The target is a pyridoxamine 5'-phosphate oxidase family protein from an Anaerolineae bacterium, possibly a single domain: MTSAPHEPRRTRPDIPKEYGIPDDETDMVERGWVVEQLTSARHYWLITSYPDGRPHTVPSWGSWIDNRLYFSGGDMTRHAKNLLVNPTMIAHLESGDRVVIVYGRAERANDLPPDLLARIEADYAVKYGAGEGAQFALIPEKVLAWTTYPNTPTRFLFD

The starting design is a 94-residue minibinder: QSPFSSAELASALRNPGTPSEFVAAAAAAVEVLRRRRRRGADDGDGDVRQAEAVLDRLRQIYMDMDEDDDDKREVRRLARERFGDDDDFDFLLQ

Predicted complex (target, then binder):
Amino acid sequence: MTSAPHEPRRTRPDIPKEYGIPDDETDMVERGWVVEQLTSARHYWLITSYPDGRPHTVPSWGSWIDNRLYFSGGDMTRHAKNLLVNPTMIAHLESGDRVVIVYGRAERANDLPPDLLARIEADYAVKYGAGEGAQFALIPEKVLAWTTYPNTPTRFLFD
Amino acid sequence: QSPFSSAELASALRNPGTPSEFVAAAAAAVEVLRRRRRRGADDGDGDVRQAEAVLDRLRQIYMDMDEDDDDKREVRRLARERFGDDDDFDFLLQ
């Protein structure tokens, strides 16, 4: 039996116990809430690495569809140049109180299936007024999320 | 009515990879906004939103380029050549 494609494992984050985060699953953030935050966001803060390892961060347009973040970036941008050398990245949302942080790796969003392309374009049109937009896909490996500290911190693992 | 149908805008939205393509996309978006001002409010509201989004996207790309990037310098040079004192494109000259 396989899980549905891209279904993550939902656990507590791996954080020292002195931080007071409960061991049990009570009050953990629901996957549906995380999906709602990621789909409704208008901007995604991208963290990439320069070739020499220095961090780079910039906000970007994007669309969360089927457990992937499709995001913008022309070839002239620093974040696109960074990702061509090191595809490891983070994307996070704007709030420090309602937190969603996506860890993973980027791929170019080339030759997407027509249905997927149409969904991305529709979301971009609604959010930004433009129907064509995404040049990359972030493939998540881990998501951290919380709302009320210390009871809600939750980790989603995409194996 | 569909969003932008101009071949230049469609190409630039996918991935402007050169300073010339960047400035061409900006010029196409500015022209849409200029036509709207002349025609008044019409079914072009979608076109105006899209042109504004294109300019916002181009500004984000520009700001994401390093300050000493040769392409950023070339974008600025081409924009000044193409637009001069055009207020609609002033964001690249700052």
């Amino acid at each position: 039996m396989t899980s549905a494609p891209h279904e993550p494992r939902r656990t507590r984050p791996d954080i020292p116990k002195e931080y007071g985060i409960p061991d049990d699953e009570t009050d953990m953030v629901e996957r549906g809430w995380v999906v709602e935050q990621l789909t409704s966001a208008r901007h995604y803060w991208l963290i990439t690495s320069y070739p020499d390892g220095r961090p780079h961060t910039v906000p970007s347009w994007g669309s969360w569809i089927d457990n992937r973040l499709y995001f913008s970036g022309g070839d002239m941008t620093r974040h696109a140049k960074n990702l061509l050398v090191n595809p490891t990245m983070i994307a996070h949302l704007e709030s420090g109180d309602r937190v969603v942080i996506v860890y993973g790796r980027a791929e170019r969003a080339n030759d997407l299936p027509p249905d997927l392309l149409a969904r991305i374009e529709a979301d971009y049109a609604v959010k930004y007024g433009a129907g064509e937009g995404a040049q990359f896909a972030l493939i998540p490996e881990k998501v951290l999320a919380w709302t009320t500290y210390p009871n809600t911190p939750t980790r989603f693992l995409f194996d | 009515q569909s969003p932008f149908s101009s071949a230049e805008l469609a190409s630039a939205l996918r991935n402007p990879g050169t300073p010339s393509e960047f400035v061409a996309a900006a010029a196409a978006a500015v022209e849409v906004l200029r036509r709207r001002r002349r025609r008044g409010a019409d079914d072009g509201d979608g076109d105006v939103r899209q042109a504004e989004a294109v300019l916002d996207r181009l500004r984000q790309i520009y700001m994401d380029m390093d300050e000493d990037d040769d392409d950023k310098r070339e974008v600025r040079r081409l924009a000044r050549e193409r637009f001069g004192d055009d207020d609609d494109f002033d964001f690249l000259l700052q």

The site includes the target's strand residues H56, V58 and S60, loop residues W61, M76, T77 and G129 to E132, and helical R78, H79 and K81. The binder meets it mainly through helix 3. All structures and binding effects here are computed, not measured. Each candidate is compared with the incumbent, the best design so far, and every mutation is in the binder.

Q: S6 in helix 1 has no steady contact, and loop residue T18 grazes target M76. Does predicted binding get worse or better with S6→F/T18→N?

A: Worse, most likely. F6 stays free and N18 still grazes M76, but binder N15, Q50 and D64 lose contacts. Neither new side chain explains why.

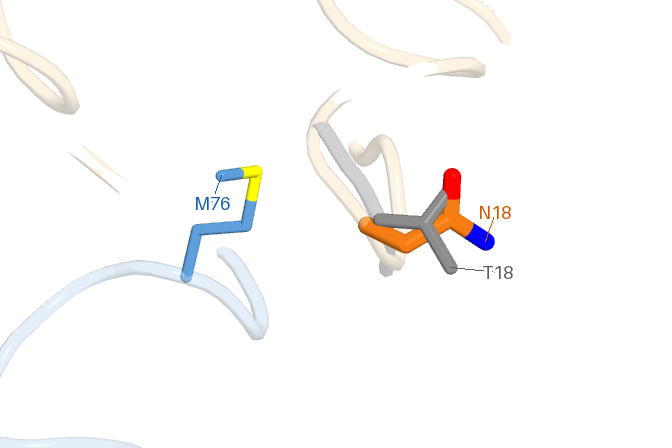
T18→N beside target M76, with the old side chain gray, the new one orange and target residues blue. The close-ups each come from a single predicted structure, whose polar contacts are dashed; the description keeps to bonds found in a majority of the models.

Q: Neither S6 nor A10, both in helix 1, steadily touches the target. Is predicted binding better after S6→F/A10→S, or not?

A: Not. It is far worse, and the binder cannot be placed reliably. Both candidates so far share F6, making it a suspect, though it is never tested alone.

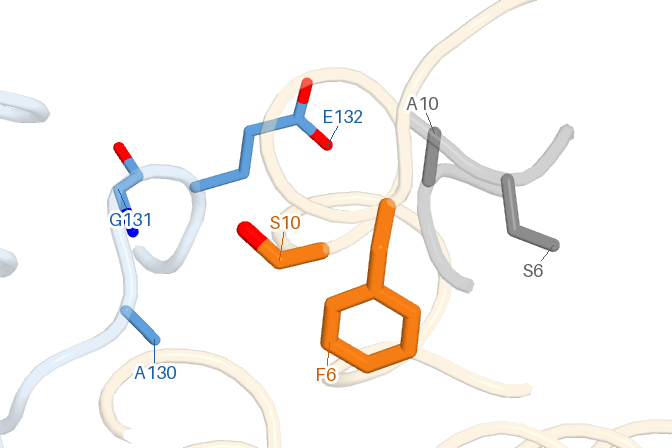
S6→F/A10→S laid onto the incumbent's pose, with target A130, G131 and E132.

Q: Q60 in helix 3 rests against target W61, while loop residue L92 has no steady contact. Does Q60→M/L92→G help or harm predicted binding?

A: It helps greatly, and this becomes the incumbent. M60 lies against target S60 and W61, and binder R14 gains a salt bridge to target E121. Flexible, nonpolar methionine plausibly suits the tryptophan surface, though G92 may contribute.

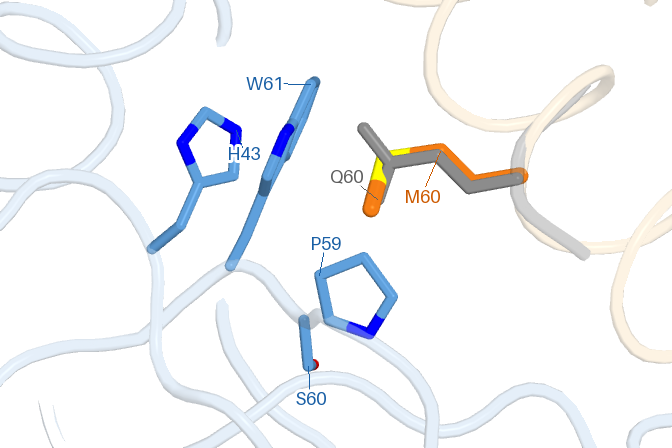
Q60→M with target H43, P59, S60 and W61.

Q: A53 in helix 3 sits against target G129 and A130, and loop residue M65 against target M76. If I introduce A53→R/M65→Y, does predicted binding go down?

A: Yes, it drops sharply. Y65 hydrogen-bonds to M76's backbone, but R53 finds no steady partner, the pose shifts, and the bridge to target E121 breaks. Arginine may be too large for alanine's place.

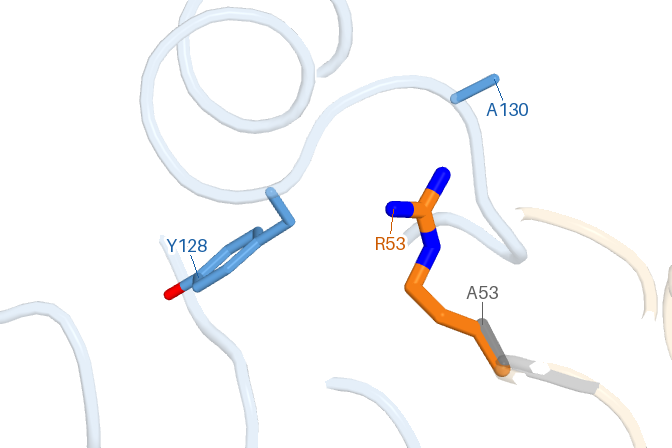
A53→R with target Y128 and A130.

Q: A53 touches target G129 and A130, and loop residue D66 forms a salt bridge with target R78. Is binding expected to get worse or better with A53→Y/D66→T?

A: Worse, most likely. Y53 reaches target W61, Y128 and A130 and hydrogen-bonds to E132. T66 holds R78 only by a hydrogen bond, and the bridge to target E121 disappears. Lost charge pairing may outweigh the added contacts.

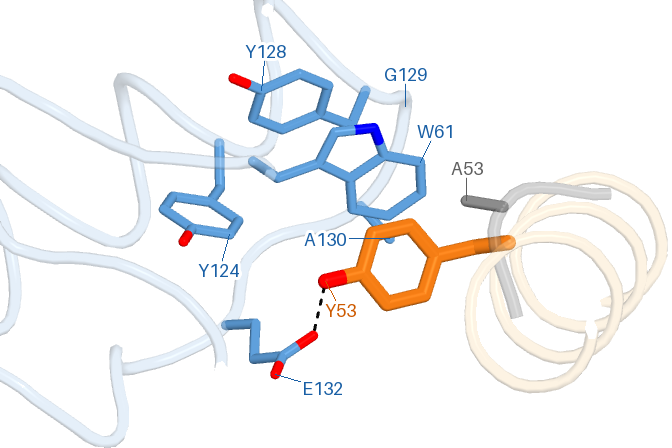
A53→Y with target W61, Y128, A130 and E132.

Q: Loop residue S5 has no steady contact, and R49 in helix 3 brushes target G129. Is predicted binding better after S5→T/R49→K?

A: Not better; about the same, so the incumbent stays. T5 remains free and K49 also brushes G129, as might be expected of conservative swaps at the margin.

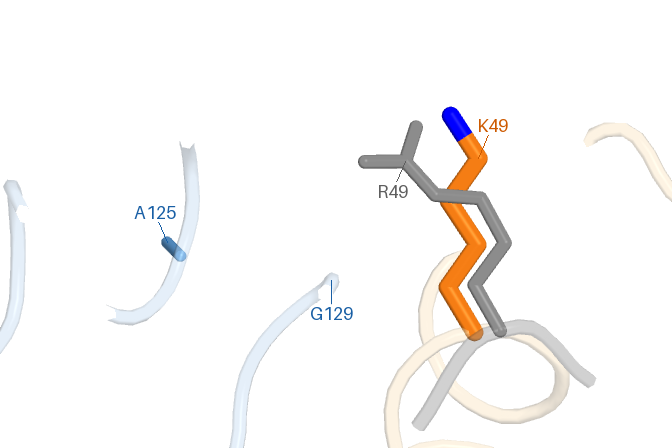
R49→K with target A125 and G129.

Q: V30 in helix 2 makes no lasting target contact. Tell me plainly, does V30→Y help or harm predicted binding?

A: Neither, really, and it is not kept. Some contacts change elsewhere, but Y30 also stays clear of the target, which probably explains the tolerance.

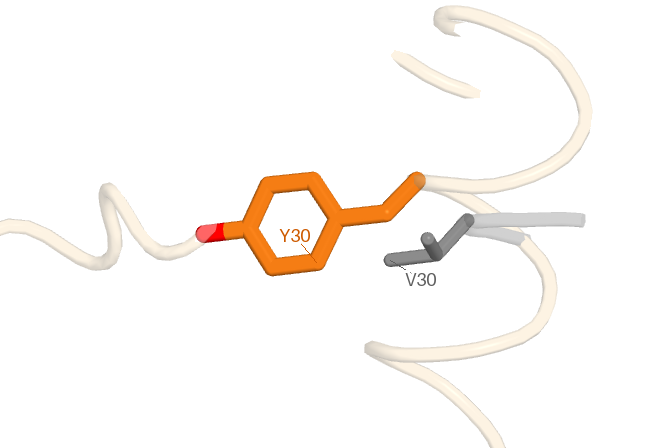
V30→Y, with no target residue close enough to draw.

Q: Loop residue P16 lightly touches target M76. So if I introduce P16→V, does predicted binding go down?

A: No, it goes up, giving a new incumbent. V16 only skims target G73 and G74, but binder L13 now meets target W61 and E132, and binder P19 meets target M76. Removing proline's backbone constraint may let these neighbours settle.

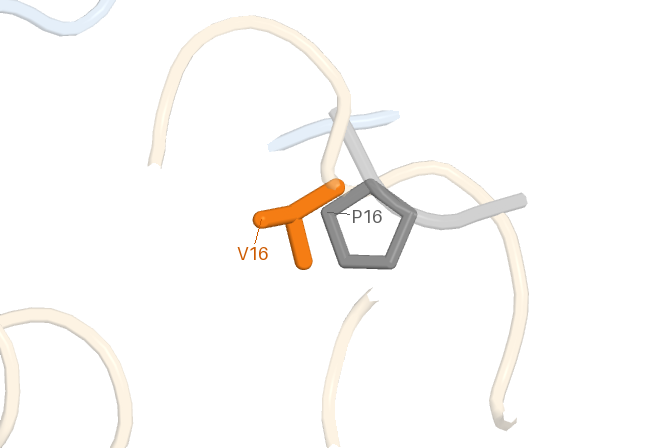
P16→V, with no target residue near enough to show.

Q: R14 in helix 1 pairs with target E121. D64 in helix 3 hydrogen-bonds to target H56, H79 and the R78 backbone, and touches V58 and T77. Does predicted binding get worse or better with R14→K/D64→S?

A: Much worse, most likely. K14 keeps the salt bridge, whereas S64 retains only T77 and a backbone-to-backbone bond with R78. Short, neutral serine loses the histidines, making it the likelier cause.

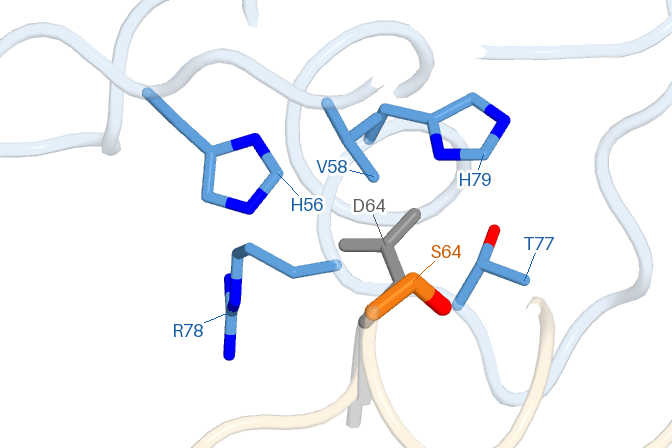
D64→S with target H56, V58, T77, R78 and H79.

Q: L13 in helix 1 lies against target W61 and E132, and M60 against target P59, S60 and W61. Is predicted binding better after L13→I/M60→V, or not?

A: Not. It is far worse. I13 merely grazes target G131, and V60 target V58 and P59. Both leave W61, suggesting that these side chains, branched close to the backbone, lack the reach or shape to cover it.

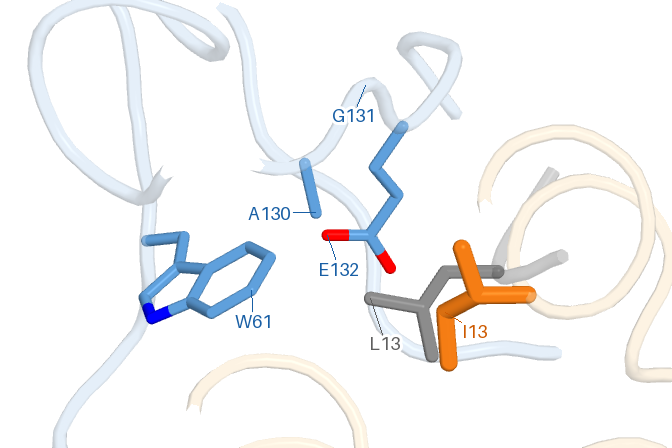
L13→I with target W61, A130, G131 and E132.

Q: A10's backbone now hydrogen-bonds to that of target G131, and Q50 in helix 3 bonds to target G129's backbone. Does A10→S/Q50→A help or harm predicted binding?

A: It helps, and both mutations join the incumbent. S10 nestles against G131 and bonds to its backbone. A50 only skims target G129 and A130, while binder R49 gains bonds to the backbone of target A125 and V126. Small side chains may fit this glycine-rich loop well. S10's earlier poor showing therefore probably reflects F6 or the different background.

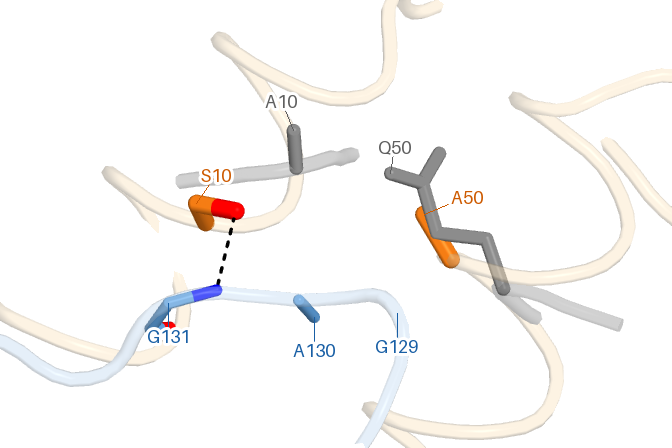
A10→S/Q50→A with target G129, A130 and G131.

Q: R14 pairs with target E121 and touches E132 and G133, while D64 bonds to target H56, R78 and H79. If I introduce R14→Q/D64→L, does predicted binding go down?

A: Yes, it drops steeply, and no dependable pose emerges. Glutamine cannot form the salt bridge, and leucine's side chain cannot hydrogen-bond. Either loss could be responsible.

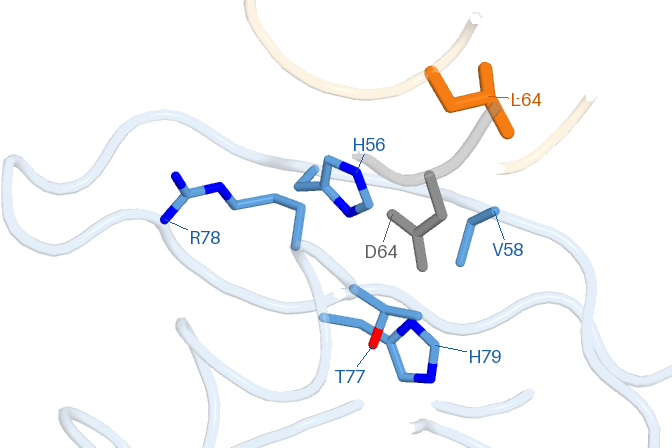
D64→L with target H56, V58, T77, R78 and H79.

Q: S11 in helix 1 has no steady contact, and T18 grazes target M76. Is binding expected to get worse or better with S11→A/T18→V?

A: Worse, most likely. Their own contacts are unchanged, but binder L13 and A53 leave target W61. Both replacements tried for T18 accompany declines, so threonine may shape the loop, though the contacts do not show how.

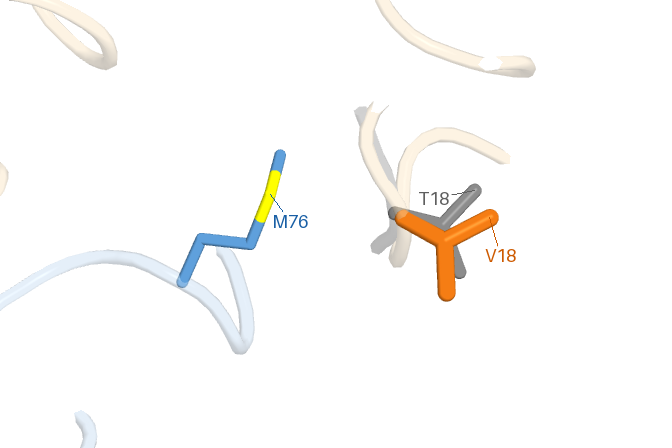
T18→V beside target M76.

Q: P19 in helix 2 rests on target M76, and A53 now on target W61. Is predicted binding better after P19→G/A53→H?

A: No, it is far worse. H53 adds hydrogen bonds to target E132 and the Y128 backbone, but G19 hardly reaches M76. Binder S10 loses target G131, and binder L13 loses W61. Histidine may crowd helix 1 aside, while glycine removes nonpolar surface.

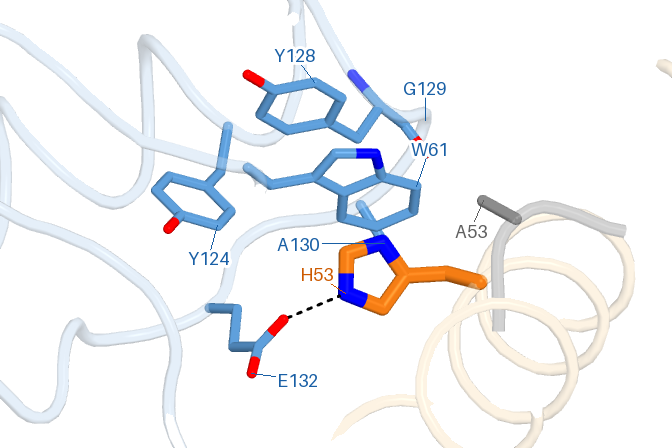
A53→H with target W61, Y128, A130 and E132.

Q: R57 in helix 3 lies along target W61, forms a salt bridge with E132 and bonds to S72's backbone. Tell me plainly, does R57→L help or harm predicted binding?

A: It harms badly. L57 still touches W61 and E132, but the salt bridge and hydrogen bond vanish, and binder L13 and R14 lose contacts. This lone mutation suggests that nonpolar contact cannot replace arginine's charged tip.

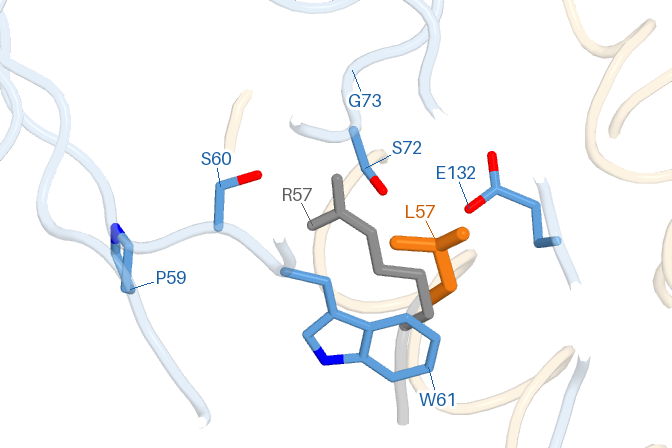
R57→L with target W61, S72 and E132.

Q: A50 skims target G129 and A130, and A53 touches target W61. So if I introduce A50→P/A53→R, does predicted binding go down?

A: Yes, it drops. R53 touches target W61 and Y128 but sits near the like-charged target R42. P50 only brushes G129, and binder R49 loses its bonds to target A125 and V126. Charge repulsion and proline's distortion of the helix are both plausible causes.

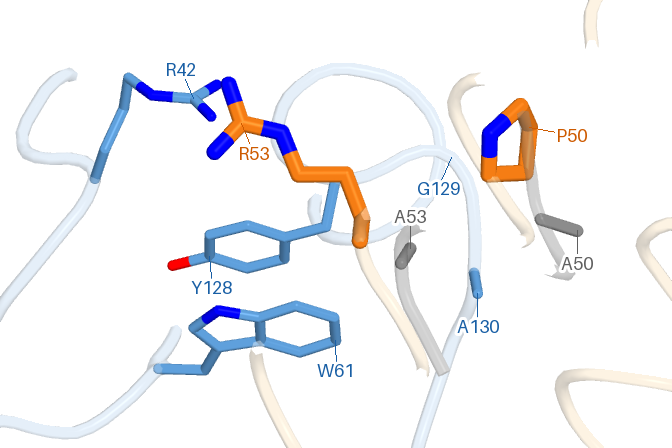
A50→P/A53→R with target R42, W61, Y128, G129 and A130.

The best design carries A10→S/P16→V/Q50→A/Q60→M/L92→G and is predicted to bind far better than the start, with a confidently modelled interface: QSPFSSAELSSALRNVGTPSEFVAAAAAAVEVLRRRRRRGADDGDGDVRAAEAVLDRLRMIYMDMDEDDDDKREVRRLARERFGDDDDFDFGLQ

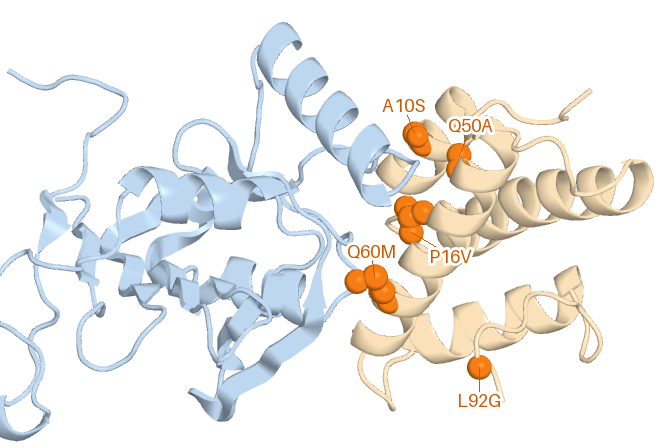
The final complex, with the target pale blue, the binder pale orange and side chains that differ from the start as orange spheres.

The predictions favor a binder that covers target W61 with long nonpolar side chains, L13 and M60, and surrounds them with matched polar groups. Binder R57 pairs with target E132, and binder D64 bonds to target H56 and H79. Binder R14, D66 and D69 pair with target E121, R78 and K81, respectively. Binder P19, F22 and M65 cover target M76.

Near the target's G129 to G131 loop, the predictions favor small binder residues at 10, 50 and 53, and nearby they prefer valine to proline at 16. They argue against bulk at 53 even when it adds contacts, isoleucine at 13 with valine at 60, and removing the charge at 57 or 64. Only the mutations at 16, 30 and 57 are tested alone, so the other preferences are less certain.